# Antibody Fv variants against RusA

Target, crossover junction endodeoxyribonuclease RusA: METVRLELPIPPLVNHYWRHITIKGTPRTLISARGRDFRKNVMQIVGDEKKALKIDSRVKVNVVVCPPDRRKRDIDGYLKALLDSLTHAGVWLDDEQVDSIYITRGEVVKGGKAVVEILPMEV

Starting Fv, numbered sequentially along each chain: VH: EVQLVESGGGLMRPGGSLKLSCAASGFTFSNNGISWVRQTPEKRLEWVAYINFSGSKKYYADTEKGRFTISRDNAKNTLYLQLSSLKIEDTAMYYCVRPGGSGYSTYYWGQGTSVTVSS VL: DIKMTQSPSSMYASLGERVTFTCKASQDVEDDVSWFQQRPGKSPKTLIYRADYLADGVPSRFSGSGSGQDYSLTISSLEYEDMGVYFCLQYEERIRTFGGGTKLELK

Backbone model:
């Protein structure tokens, strides 16, 4: 397959993607409002660019995260929201398929962004 | 070249069991999801089952209702389909099928193995 | 499972005619539709993928269109080699489903 390239808004950090609450003494994990908004935006972009490809092979993923400012952030903190949203948008079938991830901090960009490239594993 | 070779078909009575095999070569089998597809005598095509690259996820068409089991042995580059509680309507040519090409522009099909269920 | 209803089940057409096949999904399949040609004794061959992309090596007289639940395959000018059965396939869900097929015969 050819390389799949997407430019996305910056993902929320993992601690802002999930909401952990207790209902009647039972712990629950729900997607946060920020998580739902990000997922919706990813679905829109993937749909508009016709990239809901349902890839079913093992893939490599390269990510360049361009933060909105110079504050320190752990770059692996973006990955859960990013991978979950790509799975939900139907780019691939299951994030188990992601065999390697290469993530790099890019330049500061107003509003932030993430550039994602998806490549096949070696045939 | 990509090759998929099915075997294990035969003539069965209703209620019987049969295990189909598909030997894969010419590509990295363990990197790819793969499916069983059947073509009935009426020439209808039915997607029977899918298994992901690792075997951790398996999906079945509603029509078999838990009678079939898909599996794979990545060390042997082999896909399997266990058919159980066979019915006359399971009569078909069974193919293993792998999507390929850029954006699913090509599908790789085996030659098929014939399963006939009759009383 | 998503149902694909394909019509007509068979048709006759003359060389040079424009021929259109239709396929209706039971729900929105978001352009995840392929079209296949199966010649007698052969495995199906992809003509169109992602609703309107032409597969490599397929003549430009073939085209696909549609969105949502309604999809079509068109042959702009029928040739003798186009005889066979045509199938649509949805792959929006993890288990794929075919339409019932349309047999194309030349007059």
């Amino acid at each position: 397959m050819e390389t799949v390239r997407l430019e996305l808004p910056i993902p929320p950090l993992v601690n802002h993607y999930w909401r952990h609450i207790t209902i009647k003494g039972t712990p629950r994990t729900l997607i946060s409002a920020r998580g739902r908004d990000f997922r919706k935006n990813v679905m829109q972009i993937v749909g508009d660019e016709k990239k809901a490809l349902k890839i079913d092979s093992r893939v490599k993923v390269n990510v360049v995260v361009c933060p909105p400012d110079r504050r320190k952030r752990d770059i692996d903190g973006y990955l859960k929201a990013l991978l979950d949203s790509l799975t939900h948008a139907g780019v691939w079938l299951d994030d188990e398929q992601v065999d390697s991830i290469y993530i790099t901090r890019g330049e500061v960009v107003k509003g932030g962004k993430a550039v994602v490239e998806i490549l096949p594993m070696e045939v | 070249e990509v090759q998929l070779v099915e075997s294990g078909g035969g003539l069965m009575r209703p209620g019987g069991s049969l295990k189909l095999s598909c030997a894969a070569s010419g590509f990295t089998f363990s990197n790819n999801g793969i499916s069983w597809v059947r073509q009935t005598p009426e020439k209808r095509l039915e997607w029977v089952a899918y298994i992901n690259f690792s075997g951790s996820k398996k999906y079945y068409a509603d029509t078999e209702k838990g009678r079939f089991t898909i599996s794979r042995d990545n060390a042997k580059n082999t896909l399997y389909l266990q058919l159980s509680s066979l019915k006359i309507e399971d009569t078909a040519m069974y193919y293993c099928v792998r999507p390929g090409g850029s954006g699913y522009s090509t599908y790789y099909w085996g030659q098929g193995t014939s399963v006939t269920v009759s009383s | 499972d998503i149902k694909m209803t394909q019509s007509p089940s068979s048709m006759y057409a003359s060389l040079g005619e424009r021929v259109t096949f239709t396929c209706k999904a039971s729900q929105d399949v978001e352009d995840d539709v392929s079209w296949f040609q199966q010649r007698p004794g052969k495995s199906p061959k992809t003509l169109i993928y992602r609703a309107d992309y032409l597969a490599d090596g397929v003549p430009s007289r073939f085209s696909g269109s549609g969105s949502g639940q309604d999809y079509s395959l068109t042959i702009s000018s029928l040739e003798y080699e186009d005889m066979g059965v045509y199938f649509c396939l949805q792959y929006e869900e993890r288990i794929r489903t075919f339409g019932g097929g349309t047999k194309l015969e030349l007059k």

All structures and effects were computed by modelling and comparing complexes, not measured.

Variant 1. Heavy Asn52Gly removed a CDR-H2 side chain that hydrogen-bonded to target Glu96. Predicted binding was weaker, and the starting design remained the template. The variant could not be placed reliably on the target, but losing the bond and loosening the loop were plausible causes.

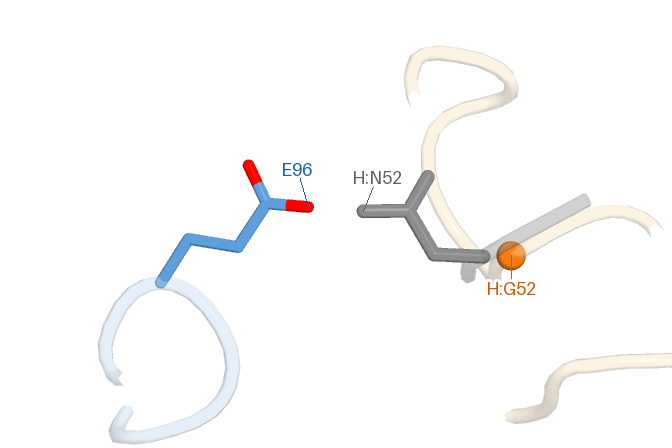
Heavy Asn52Gly near target Glu96, with the old side chain gray, the new residue orange and the target blue. Only one of the repeated predictions is pictured each time, with dashes for its possible hydrogen bonds; only those that persist from model to model count as bonds in the text.

Variant 2. Light Asp32Asn neutralized a CDR-L1 residue that formed a salt bridge with target Lys54. This was predicted to boost binding, and the variant became the template. Asn32 only grazed target Ala52 and Lys54, while heavy Tyr104 left Lys54 to pack against target Ile55 and hydrogen-bond to Asp56 and the Ser57 backbone. That rearrangement may have outweighed the lost bridge.

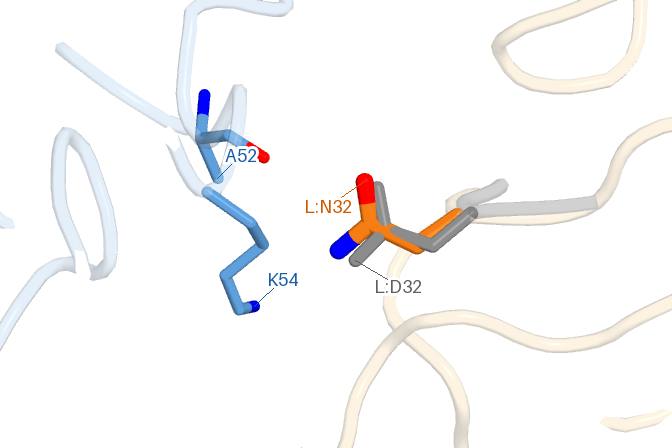
Light Asp32Asn with target Ala52 and Lys54.

Variant 3. Heavy Thr28Lys lengthened a CDR-H1 residue that rested against target Glu122. Predicted binding was essentially unchanged, and the template was kept. Despite its complementary charge, the lysine found no lasting partner, and heavy Tyr104 lost its newly acquired contacts.

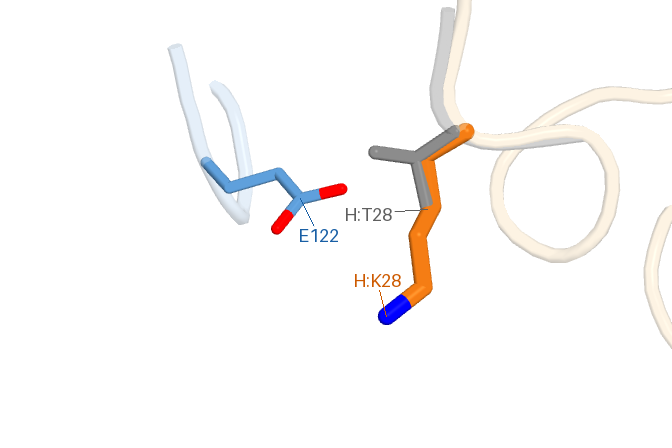
Heavy Thr28Lys with target Glu122.

Variant 4. Heavy Pro99Tyr replaced a CDR-H3 proline that just reached target Asp56. The variant was a better predicted binder and became the template. Tyr99 packed against Asp56 and hydrogen-bonded to the backbone of target Leu53, although heavy Tyr104 lost its bond to Asp56. The larger side chain probably filled space that proline had left empty.

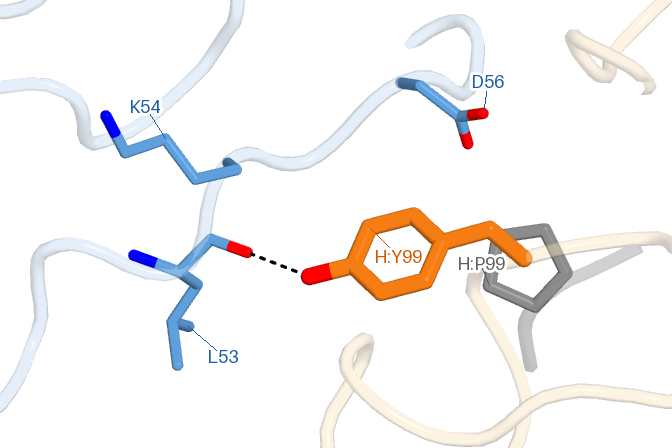
Heavy Pro99Tyr among target Leu53, Lys54 and Asp56.

Variant 5. Heavy Gly33Asn added a side chain where CDR-H1 lightly touched target Asp56. Predicted binding was much weaker, so the mutation was dropped. No dependable model of the complex emerged. In the starting design Gly33 had bonded backbone to backbone with Asp56, a close approach that may have left no room for a side chain.

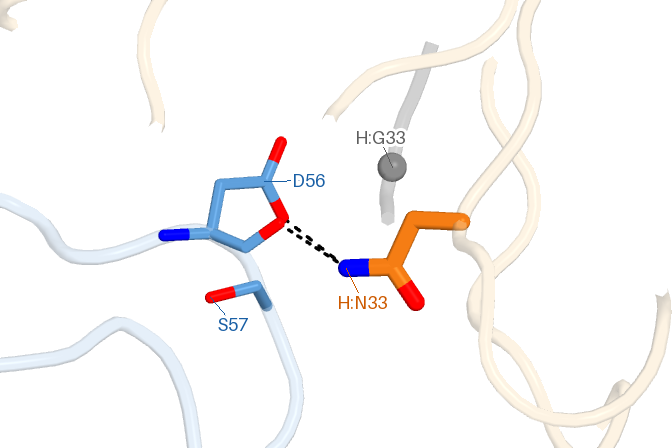
Heavy Gly33Asn with target Asp56 and Ser57.

Variant 6. Heavy Gly33Arg put a long, positive side chain at the same position beside target Asp56. It was predicted to be severely damaging and was discarded. The binding geometry was again uncertain. Since a favorable charge did not help, crowding or lost backbone flexibility seemed the likelier problem.

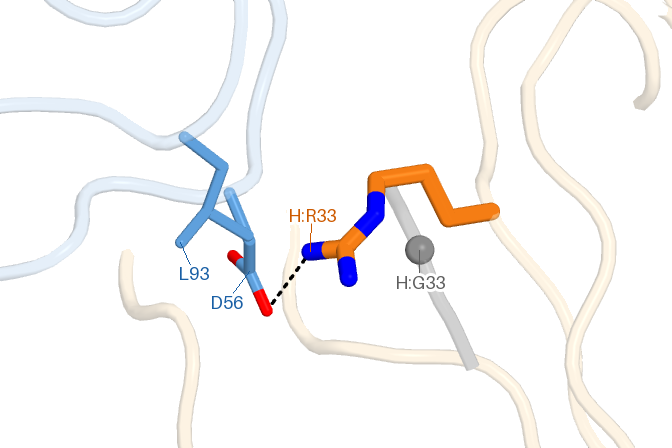
Heavy Gly33Arg with target Asp56 and Leu93.

Variant 7. Heavy Ser30Gly trimmed a CDR-H1 residue in marginal contact with target Arg58. The mutation was predicted to be tolerated but was not adopted. Glycine kept the faint contact, suggesting that the serine side chain contributed little. Elsewhere, light Tyr91 stopped packing against target Lys54.

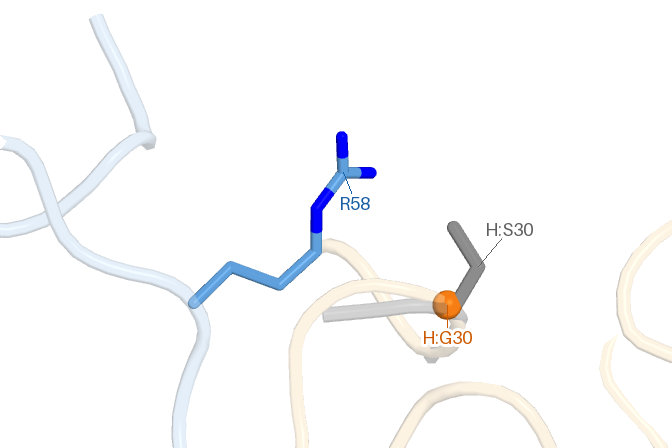
Heavy Ser30Gly beside target Arg58.

Variant 8. Light Tyr91Gln removed a CDR-L3 ring that lay against target Lys54. Predicted binding stayed about level, leaving the template in place. Gln91 only brushed target Leu53 and Lys54, so the ring's packing appeared dispensable.

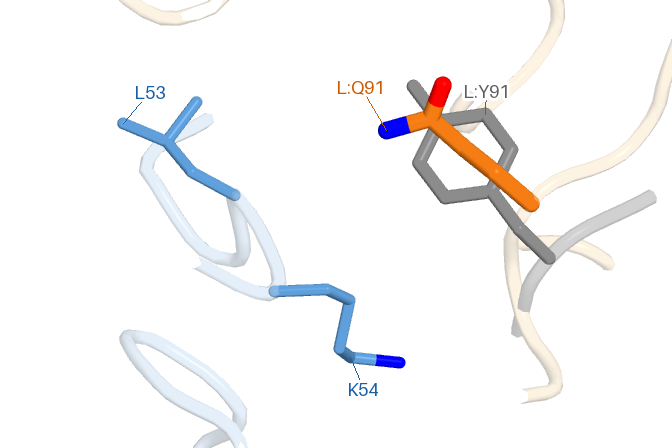
Light Tyr91Gln with target Leu53 and Lys54.

Variant 9. Heavy Ser54Met and heavy Tyr104Met were made together. Ser54 in CDR-H2 had hydrogen-bonded to target Glu96, while Tyr104 in CDR-H3 had bonded to the target Glu2 backbone and packed against Val4 and Ile55. The pair was predicted to diminish binding and was dropped. Met54 lay against Glu96, and Met104 against target Met1 and Ile55. Trading hydrogen bonds for nonpolar contact probably hurt, though neither mutation was tested alone.

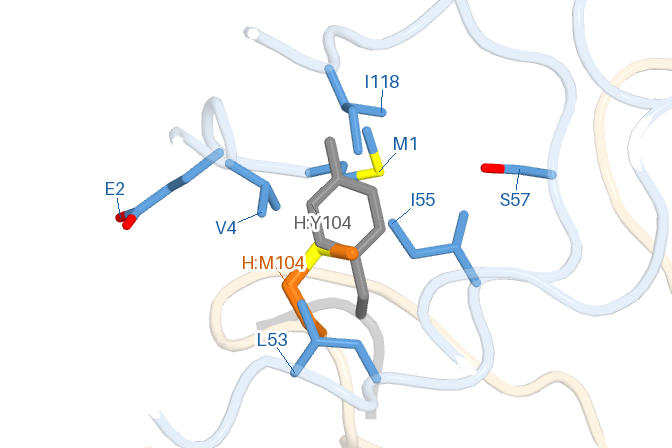
Heavy Tyr104Met amid target residues including Met1, Glu2, Val4 and Ile55.

Variant 10. Light Tyr53Asp placed an acid where CDR-L2 skimmed target Lys50. Predicted binding hardly moved, and the template stood. Asp53 formed a salt bridge with Lys50, and the light Tyr91 backbone gained a hydrogen bond to target Lys54. However, light Asp31 lost its own bridge to Lys50, so one ion pair apparently just replaced another.

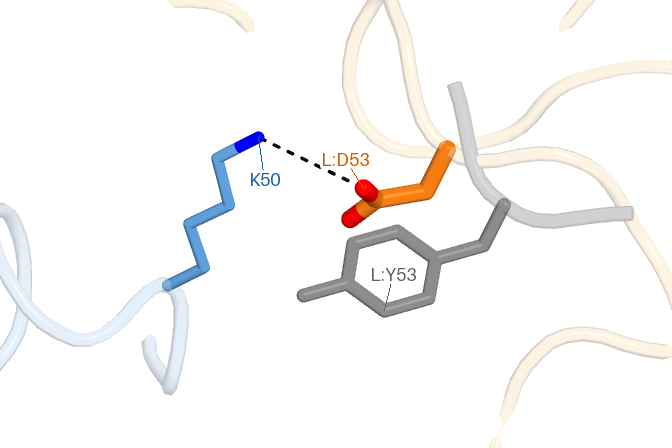
Light Tyr53Asp beside target Lys50.

Variant 11. Heavy Gly33Phe and heavy Tyr104Val changed the glycine beside target Asp56 and the tyrosine contacting target Glu2, Val4 and Ile55. The result was a far poorer predicted binder and was set aside. Its contacts could not be assigned with confidence. The other Gly33 variants suggested that phenylalanine was harmful, but valine may have contributed too.

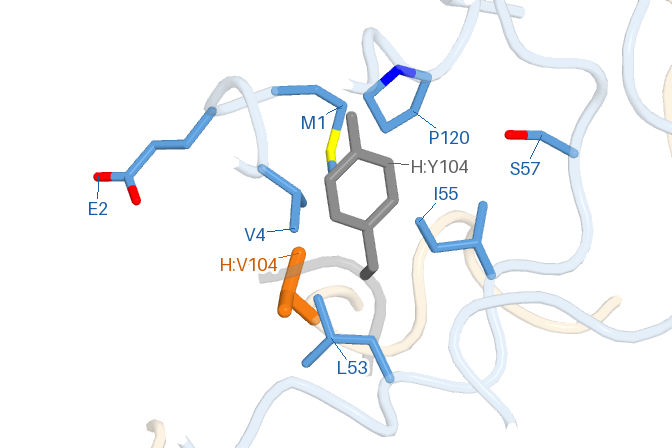
Heavy Tyr104Val amid target residues including Glu2, Val4, Ile55 and Pro120.

Variant 12. Heavy Thr28Lys was tried again, now on the template containing heavy Tyr99, where Thr28 scarcely touched target Glu122. Predicted binding was stronger, and the mutation was carried forward. Lys28 bonded backbone to backbone with Glu122 and packed against target Val123. Heavy Asn31 gained a hydrogen bond to the target Met121 backbone, while heavy Asn32 packed against Glu122 and bonded to its backbone. The benefit seemed to come from securing the target's C-terminal tail rather than from charge pairing, perhaps enabled by Tyr99.

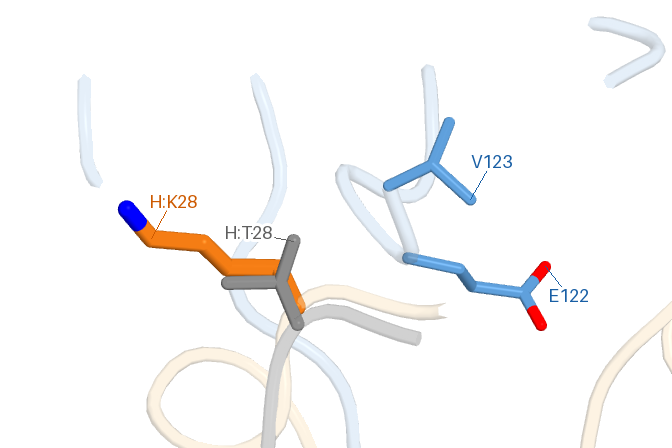
Heavy Thr28Lys with target Glu122 and Val123.

Variant 13. Light Glu30Arg was combined with light Arg94Lys. Glu30 in CDR-L1 had no stable target contact, whereas Arg94 in CDR-L3 lay against target Leu93 and hydrogen-bonded to its backbone. The pair was predicted to be advantageous and entered the template. Arg30 packed against target Met43 and bonded to the Ala89 backbone, despite lying near the positive target Lys54. Lys94 kept little contact with Leu93. Heavy Tyr99 gained packing against Lys54, and heavy Tyr104 a hydrogen bond to target Ser57. These gains plausibly exceeded the losses, but the two mutations' effects could not be separated.

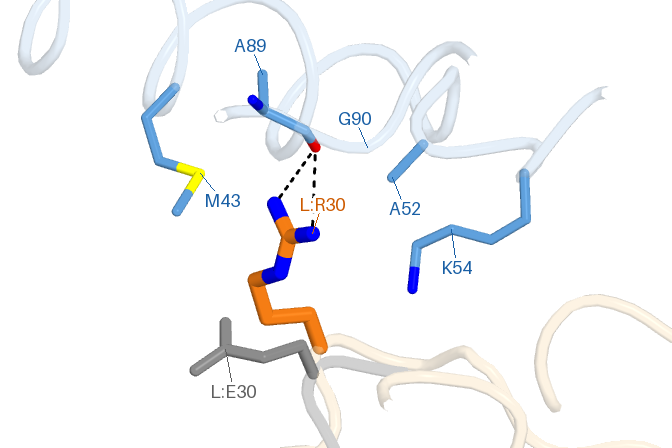
Light Glu30Arg with target Met43, Ala52, Lys54, Ala89 and Gly90.

Variant 14. Heavy Gly100Tyr and light Tyr53Met altered a CDR-H3 glycine that grazed target Glu122 and a CDR-L2 ring now resting on target Lys50. Predicted binding weakened, and neither was kept. Neither new side chain held a contact. Heavy Asn31 and Asn32 exchanged their bonds to the target's tail for new ones, to the target Glu122 backbone and Asp56 respectively, and heavy Tyr50 stopped packing against Asp56. Either this rearrangement or the lost ring could have been responsible.

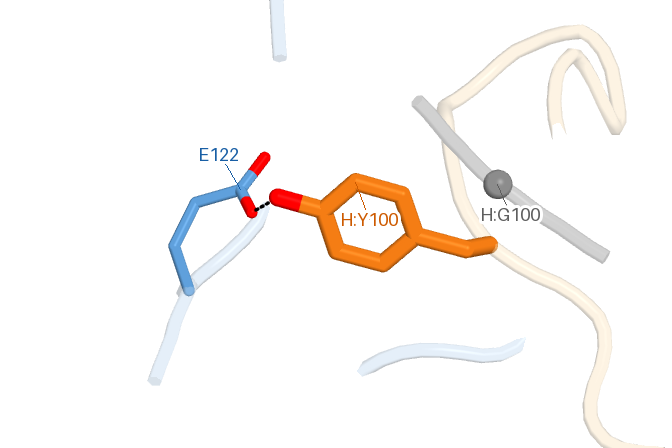
Heavy Gly100Tyr near target Glu122.

The best design was variant 13, a far better predicted binder than the start, with a confidently modelled interface. It carried heavy Thr28Lys and Pro99Tyr, and light Glu30Arg, Asp32Asn and Arg94Lys.

Final Fv: VH: EVQLVESGGGLMRPGGSLKLSCAASGFKFSNNGISWVRQTPEKRLEWVAYINFSGSKKYYADTEKGRFTISRDNAKNTLYLQLSSLKIEDTAMYYCVRYGGSGYSTYYWGQGTSVTVSS VL: DIKMTQSPSSMYASLGERVTFTCKASQDVRDNVSWFQQRPGKSPKTLIYRADYLADGVPSRFSGSGSGQDYSLTISSLEYEDMGVYFCLQYEEKIRTFGGGTKLELK

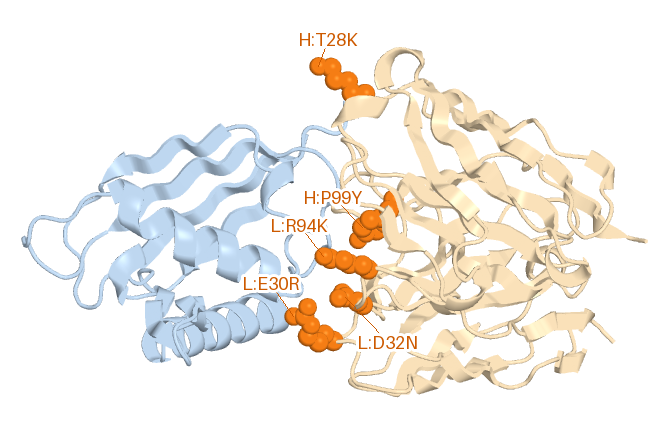
The final complex, with the target pale blue, the Fv pale orange and the mutated side chains as orange spheres.

In the heavy chain, the predictions favored glycine at 33 against target Asp56, small hydrogen-bond donors at 52, 54 and 56 around target Glu96, and tyrosines at 99 and 104 along the target's Leu53 to Ser57 loop. Heavy Phe53 covered target Arg58, and heavy Lys57 paired with target Asp94. With Tyr99 present, heavy Lys28, Asn31 and Asn32 held the target's tail through its backbone. In the light chain, they favored neutral Asn32 and the Arg30 and Lys94 combination, with Asp31 and Asp52 retained around target Lys50.

The predictions argued against adding a side chain at heavy 33, removing the one at heavy 52, replacing heavy Ser54 and Tyr104 together with methionine, or combining heavy Tyr100 with light Met53. Another acid near target Lys50 brought no predicted gain; improvements more often accompanied added packing and hydrogen bonds to the target's backbone.